The target is KhpA, a bacterial RNA-binding protein.

Target sequence: MKELLHYIVEFLVDSPKEIQITEVKGEGTLILELAVKPDDIGKVIGREGQTVRAIRTILNAASGNTGKRVVLEILE

Starting antibody Fv, with heavy and light chains each numbered sequentially: VH: QVQLVQSGAEVKKPGSSVKVSCKVSGGNVKYFAVNWVRQAPGQGLEWMGRISPSSGETNYAQKFQGRVTITADESTSTAYMELSSLRSEDTAVYYCARLPITYGRAIWGQGTMVTVSS VL: DIQMTQSPSSLSASVGDRVTITCQASQDIFDMLNWYQHKPGKAPNLLISDADLLHTGVPSRFSGSGSGTHFTFTISSLQPEDIATYYCQHPLDYPRVTFGQGTKLEIK

Predicted complex (target, then binder):
Amino acid sequence: MKELLHYIVEFLVDSPKEIQITEVKGEGTLILELAVKPDDIGKVIGREGQTVRAIRTILNAASGNTGKRVVLEILE
Amino acid sequence: QVQLVQSGAEVKKPGSSVKVSCKVSGGNVKYFAVNWVRQAPGQGLEWMGRISPSSGETNYAQKFQGRVTITADESTSTAYMELSSLRSEDTAVYYCARLPITYGRAIWGQGTMVTVSS
Amino acid sequence: DIQMTQSPSSLSASVGDRVTITCQASQDIFDMLNWYQHKPGKAPNLLISDADLLHTGVPSRFSGSGSGTHFTFTISSLQPEDIATYYCQHPLDYPRVTFGQGTKLEIK
């Protein structure tokens, strides 16, 4: 999951070296904490949230075998 | 662990300015955006603006553009919101906050009452 | 710009009642909706993210549902301490933050 998110975000940001992703396990959830350079946050979110909606859709689809809900937290 | 501690209540005259402080303890202003939200008596929550960590970029609600200035001082770990040309309708409780973008923890200051009266 | 419209503006209910508040978005926001509780004299408190995800420590009598443009917030059995104004909020008009106008909940 962490690697999938990193791969997607690499193509969205201008500063891919600043990408940091931490997995945090919760009760029945997996939280992916994403940090990027502040100037790149808007690129991850996209116009009217379109890009981050697509990212969340992919992550939830890919997590179907785990039985856990994947939650994306963008750190700022 | 992280807490936002705001300056005390203020009474101001119309036409003056107010500067409210928001100290980040257990962390630093350079690690997250600080938002400012107010609530006037009998009104809802109203977002005023924010300052981004590290870059210092600010974004203001259109309503406050030209009257609000949000700053941060990393050395004291304190954010500030200054509102100029005060009017009676600016009487409100002013909050600083870390607000999550998608999912995450919201952290709010205790609020600062600003009263604008002649 | 995305606008959030809450209904009703105010509500009176008895202890033990089921309370429902709705929030309408001006366009499709998927499930990206938060619910805040704001009690008099206190800072706002985030109860629910992503339409239906309760934050840790939030009592199970609180719930949320919906997607697209129509969302509901429910208190299954109203308690005296639930007196507050409740706000829906969409976080992704980034960098802007938009709150609904609020629903004031009172005890009869």

All structures and binding effects here are predicted by computation, and none is measured in an experiment.

## Candidate 1

True or false: heavy A33Y with heavy R50K would outperform the starting design, our first template.

Result: False, it is predicted to underperform. Heavy Y33 keeps a backbone hydrogen bond to target E76 but loses alanine's packing there. Heavy K50 does not reproduce arginine's salt bridge to E76, and the pose shifts. Extra bulk, shorter reach or both may be responsible. The template stays.

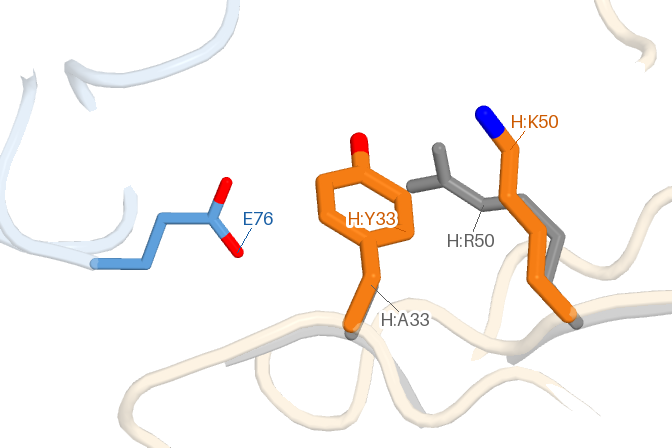
Heavy A33Y and R50K near target E76, with the old binder overlaid on the new pose: old side chains gray, new ones orange, target residues blue. The close-ups each come from a single predicted structure, whose polar contacts are dashed; the text counts only contacts that most of the models share.

## Candidate 2

Do heavy Y31H and light D50E improve affinity?

Result: Yes, predicted affinity improves, and this becomes the template. Heavy 31 only grazes target E76, before and after. Light D50 forms a salt bridge with target R56, whereas the longer E50 also packs against R56 and bridges to target R69. That reach may explain the gain, though the changes are not tested separately.

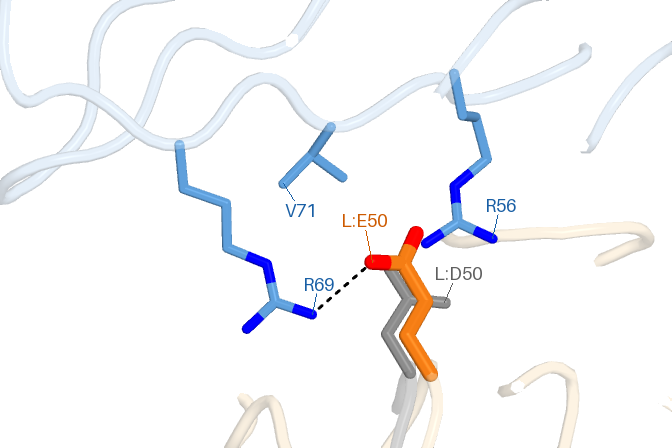
Light D50E with target R56, R69 and V71.

## Candidate 3

What should we expect from heavy S54L, L99Y, I101N and Y103F?

Result: Binding is likely to be severely impaired, so the template stays. No reliable pose emerges, leaving the new contacts unknown. In the template, heavy I101 packs against target I45 and E76, and heavy Y103 against target V71. Polar asparagine may suit isoleucine's partly hydrophobic site poorly, but any of the changes could contribute.

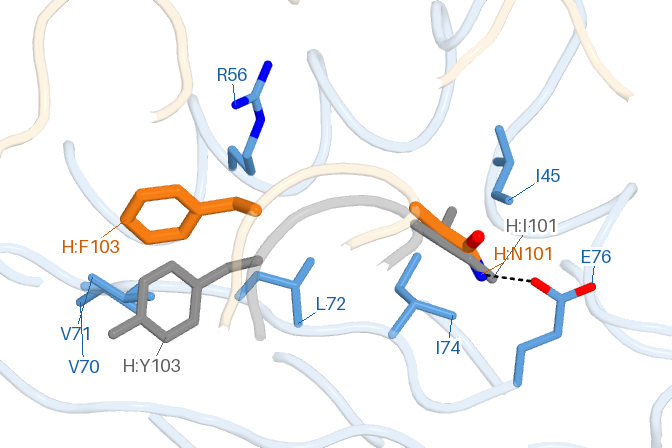
Heavy Y103F and I101N with target I45, V71, I74 and E76.

## Candidate 4

With heavy H31Y and light D93Q, does the binder hold on more tightly?

Result: Seemingly not; its predicted grip stays similar, and the template is kept. Heavy 31 still just brushes target E76, and light 93 has no steady contact either way. That restoring tyrosine costs nothing evident hints that light D50E drives the earlier gain.

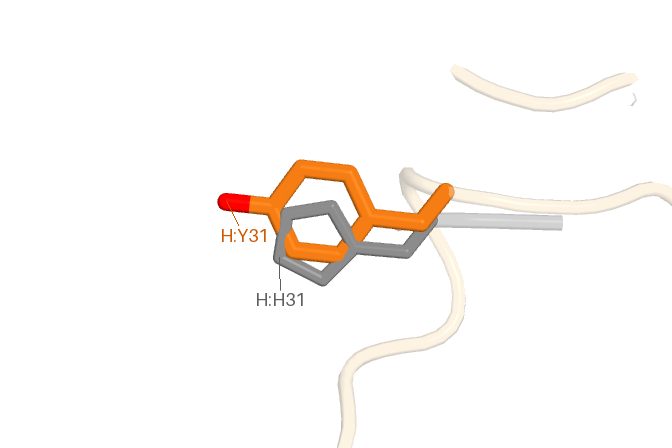
Heavy H31Y, with no target residue close enough to draw.

## Candidate 5

True or false: light E50Q with light L53M would beat the template.

Result: False, it is predicted to do worse and is set aside. Light M53 packs against target R69 and V71 just as leucine does. Neutral light Q50, however, trades salt bridges with target R56 and R69 for a hydrogen bond to R56. The missing charge is the likelier cause, although heavy T102 also loses contact with target I74.

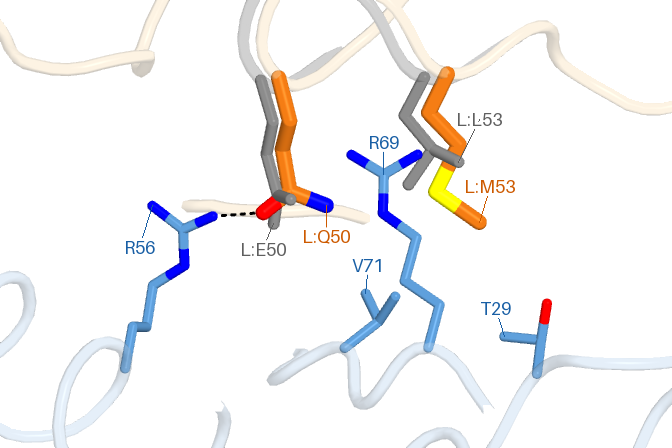
Light E50Q and L53M with target R56, R69 and V71.

## Candidate 6

Can you tell whether heavy S54L and light D31E raise affinity?

Result: No gain is predicted; affinity drops, and the template stays. Heavy L54 packs against target P38, which serine hardly reaches. Light E31 keeps the salt bridge to target R56 and adds packing there, while light E50 stops packing against it. The two glutamates may compete for room around one arginine.

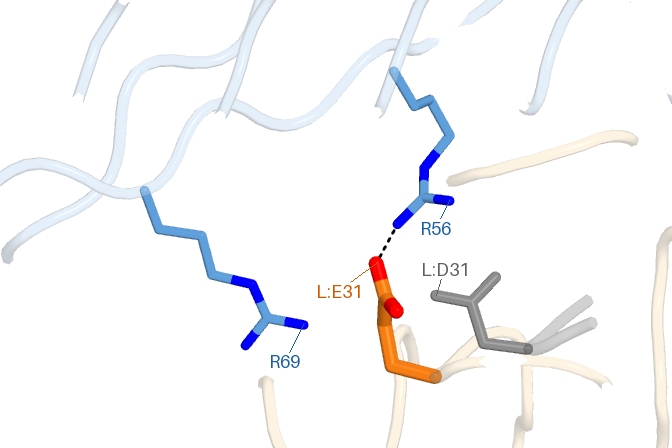
Light D31E with target R56 and R69.

## Candidate 7

How are heavy P53L and light F30Y expected to affect binding?

Result: It is likely improved, and both changes enter the template. Light 30 packs against target R53 with either ring, and heavy 53 goes from grazing target E76 to no steady contact. The gains lie elsewhere: heavy H31 now packs against target A35 and L75, and heavy I101 against target I74. The benefit may therefore be indirect, through repositioned loops.

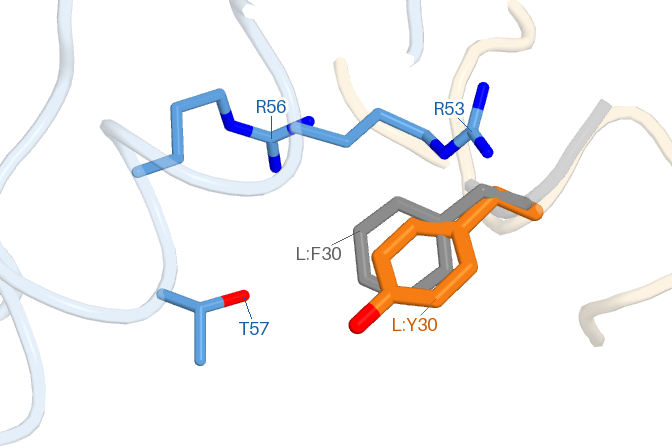
Light F30Y with target R53, R56 and T57.

## Candidate 8

Do heavy H31Y and light M32H tighten the hold?

Result: Apparently not; the modelled grip is much the same, so the template stands. Heavy Y31 preserves packing against target A35 and L75, exchanging histidine's hydrogen bond to the target V36 backbone for a backbone bond with target E76. Light H32 lies against target R53, as methionine does. Both sites seem to tolerate these swaps.

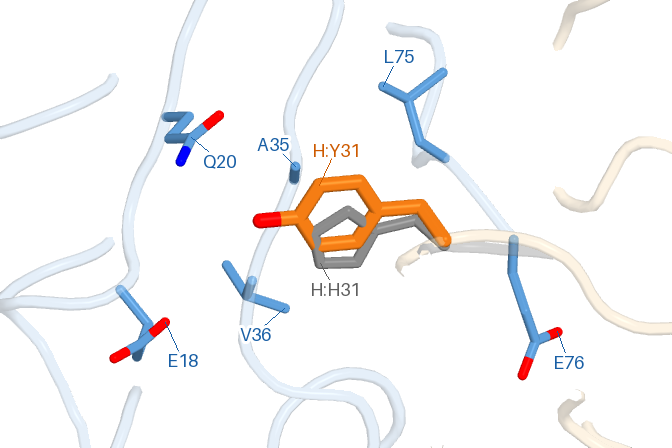
Heavy H31Y with target A35, V36, L75 and E76.

## Candidate 9

True or false: heavy R98H, T102I and G104E with light E50W would outperform the template.

Result: False, it is predicted to fall far behind and is dropped. Heavy 98 loses its salt bridge to target E73, heavy 102 its hydrogen bond to the target L72 backbone, and light 50 its bridges to target R56 and R69. Heavy I102 and light W50 offer packing instead, which apparently cannot compensate. Heavy E104 also presses an acid against acidic target E73.

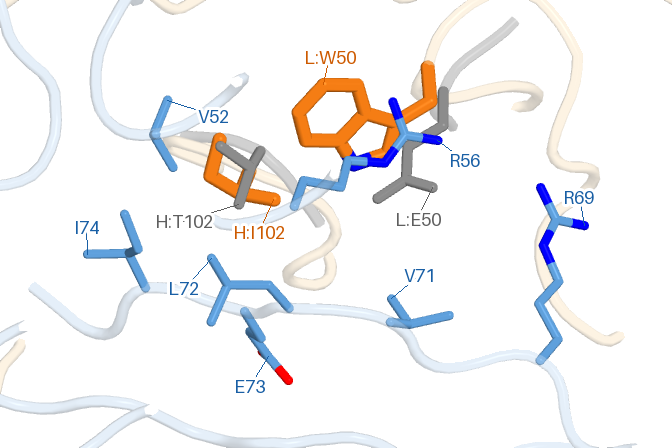
Heavy T102I and light E50W with target V52, R56, L72 and I74.

## Candidate 10

Does affinity improve with heavy H31R, E57T and R105F plus light E50D?

Result: No, predicted affinity drops sharply, and the template stays. Heavy R31 still bonds to the target V36 backbone, but packs against target P38 and E76 instead of A35 and L75. The shorter light D50 bridges only to target R56. Heavy T57 removes a like charge near target D39, while heavy 105 stays marginal. Any relief from repulsion seems outweighed.

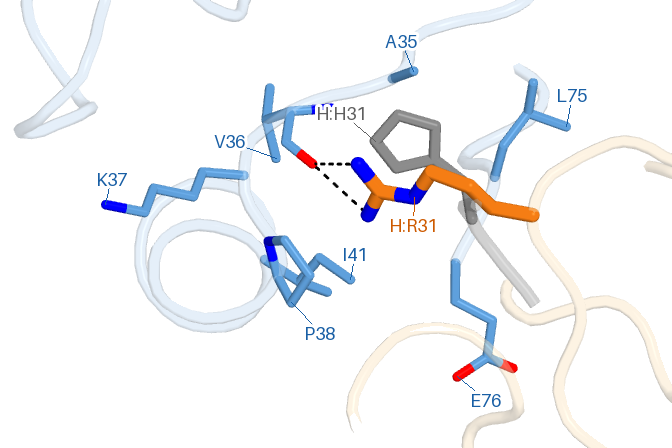
Heavy H31R with target A35, V36, P38 and E76.

## Candidate 11

What is the outlook for heavy Y103F with light D52S, L53D and L92V?

Result: Binding is expected to be far weaker, so nothing carries forward. Heavy F103 keeps target V71 but loses target I31. Light D53 takes over the salt bridge to target R69 from light 52, giving up leucine's packing, and light E50 loses its R69 bridge too. Light V92 gains packing against target I45 and G49, apparently too little to offset the losses.

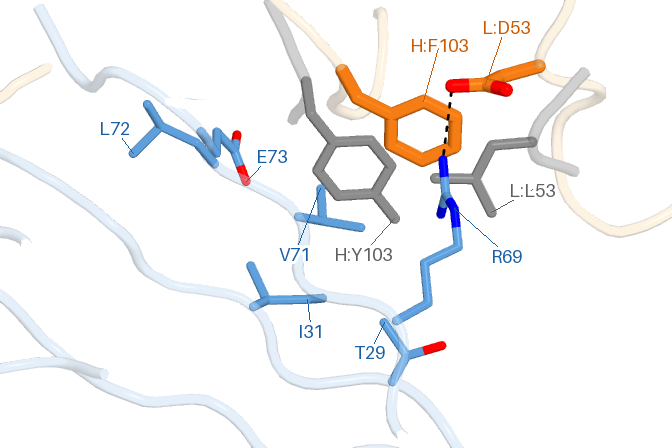
Heavy Y103F and light L53D with target I31, R69 and V71.

## Candidate 12

Is the grip firmer with heavy S54D and I101L plus light E50K and L92Y?

Result: Seemingly not; the predicted grip loosens greatly, and the template is retained. The pose is too uncertain to read. Light K50 puts a positive charge where glutamate pairs with target R56 and R69, so repulsion is plausible. Heavy L101 also reshapes a side chain that packs against target I74.

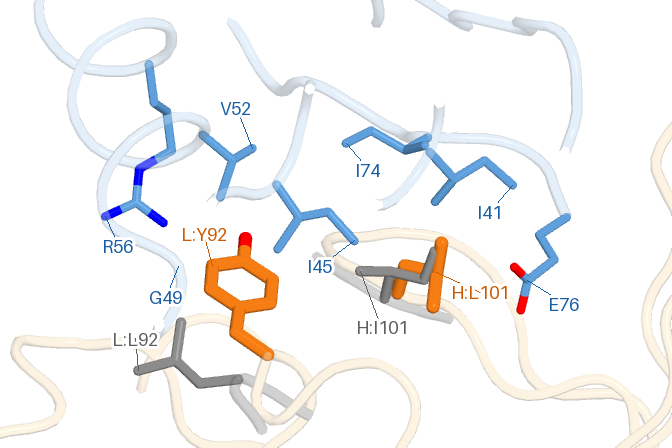
Heavy I101L and light L92Y with target I41, I45, G49 and I74.

## Candidate 13

True or false: heavy K30Y with heavy H31I would surpass the template.

Result: False, it is predicted to bind less well and is not kept. Heavy Y30 packs against target L75, where lysine only skims target E18 and Q20. Heavy I31, though, loses histidine's packing against target A35 and L75 and its bond to the target V36 backbone. A flat ring may fit here better than a branched chain.

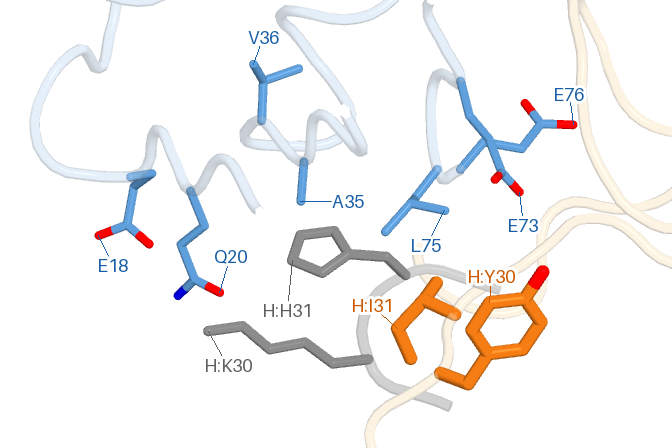
Heavy H31I and K30Y with target A35, V36 and L75.

## Candidate 14

Would heavy F32L, R98Y and T102L with light D52Y improve affinity?

Result: No, computed affinity falls steeply, and the template stays. Heavy L32 gains a backbone bond with target E76, but heavy Y98 loses the salt bridge to target E73. Heavy L102 packs against target L72 and I74 without threonine's hydrogen bond. Light Y52 replaces a salt bridge to target R69 with hydrogen bonding and packing. Losing polar partners probably costs more than packing repays.

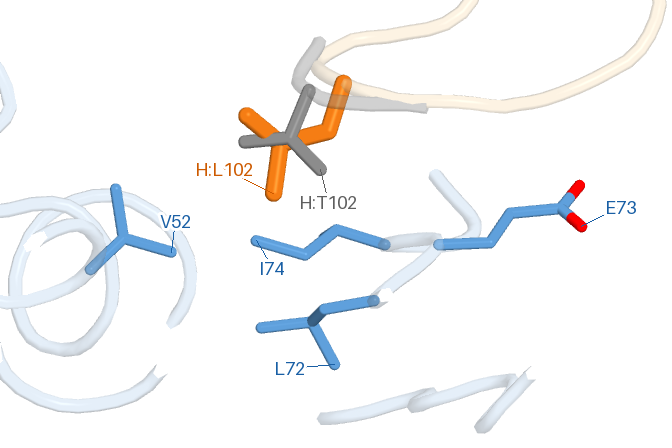
Heavy T102L with target V52, L72 and I74.

## Candidate 15

What outcome is expected for light M32H, L53I, P91N and D93Q?

Result: Binding is likely improved, and this becomes the template. Light H32 adds a hydrogen bond to its packing against target R53, and light I53 reaches target V71 as well as R69. Light 91 still has no steady contact, while Q93 removes an acid near target E48. Light E50 loses its R69 bridge, so that contact seems dispensable here. M32H and D93Q each appear in earlier ties, and no single change can take the credit.

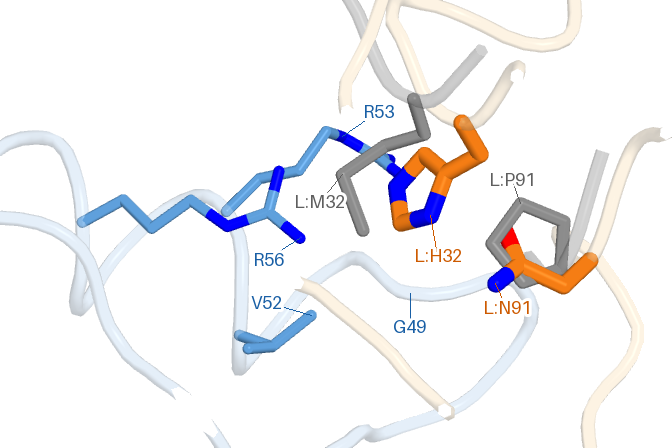
Light M32H and P91N with target G49, V52, R53 and R56.

## What the target favors

Candidate 15 is the best design overall, with a confidently modelled interface and far better predicted binding than the start. It carries heavy Y31H and P53L, and light F30Y, M32H, D50E, L53I, P91N and D93Q.

Final sequence: VH: QVQLVQSGAEVKKPGSSVKVSCKVSGGNVKHFAVNWVRQAPGQGLEWMGRISLSSGETNYAQKFQGRVTITADESTSTAYMELSSLRSEDTAVYYCARLPITYGRAIWGQGTMVTVSS VL: DIQMTQSPSSLSASVGDRVTITCQASQDIYDHLNWYQHKPGKAPNLLISEADILHTGVPSRFSGSGSGTHFTFTISSLQPEDIATYYCQHNLQYPRVTFGQGTKLEIK

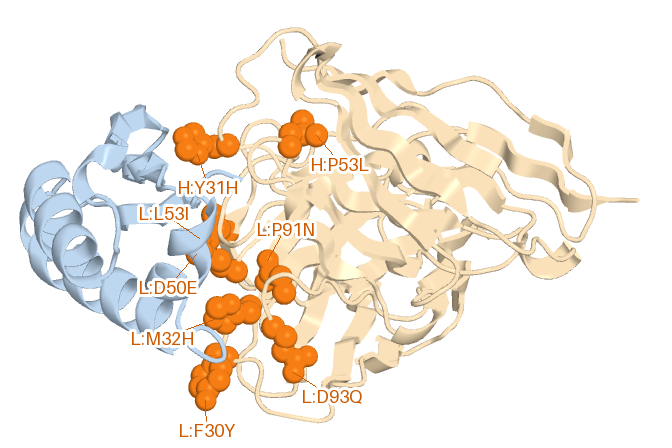
The final complex, with the target pale blue, the binder pale orange and side chains that differ from the start as orange spheres.

The predictions favor complementary charges: light D31 and E50 against target R56, light D52 against target R69, and heavy R50 and R98 against target E76 and E73. Heavy T102 supplies a small polar side chain beside the target backbone at L72 and I74.

Between these, they favor hydrophobic or aromatic packing: heavy I101 and light Y94 on target I41 and I45, and heavy Y103 and light I53 on target V71. Rings suit heavy 31, against target A35 and L75, and light 30 and 32, against target R53.

Designs are predicted to fare worse when they remove or reverse the charge at light 50, replace either heavy arginine, enlarge heavy A33, alter heavy I101 or Y103, or make heavy 102 hydrophobic. Since these changes come in groups, each warning is an inference.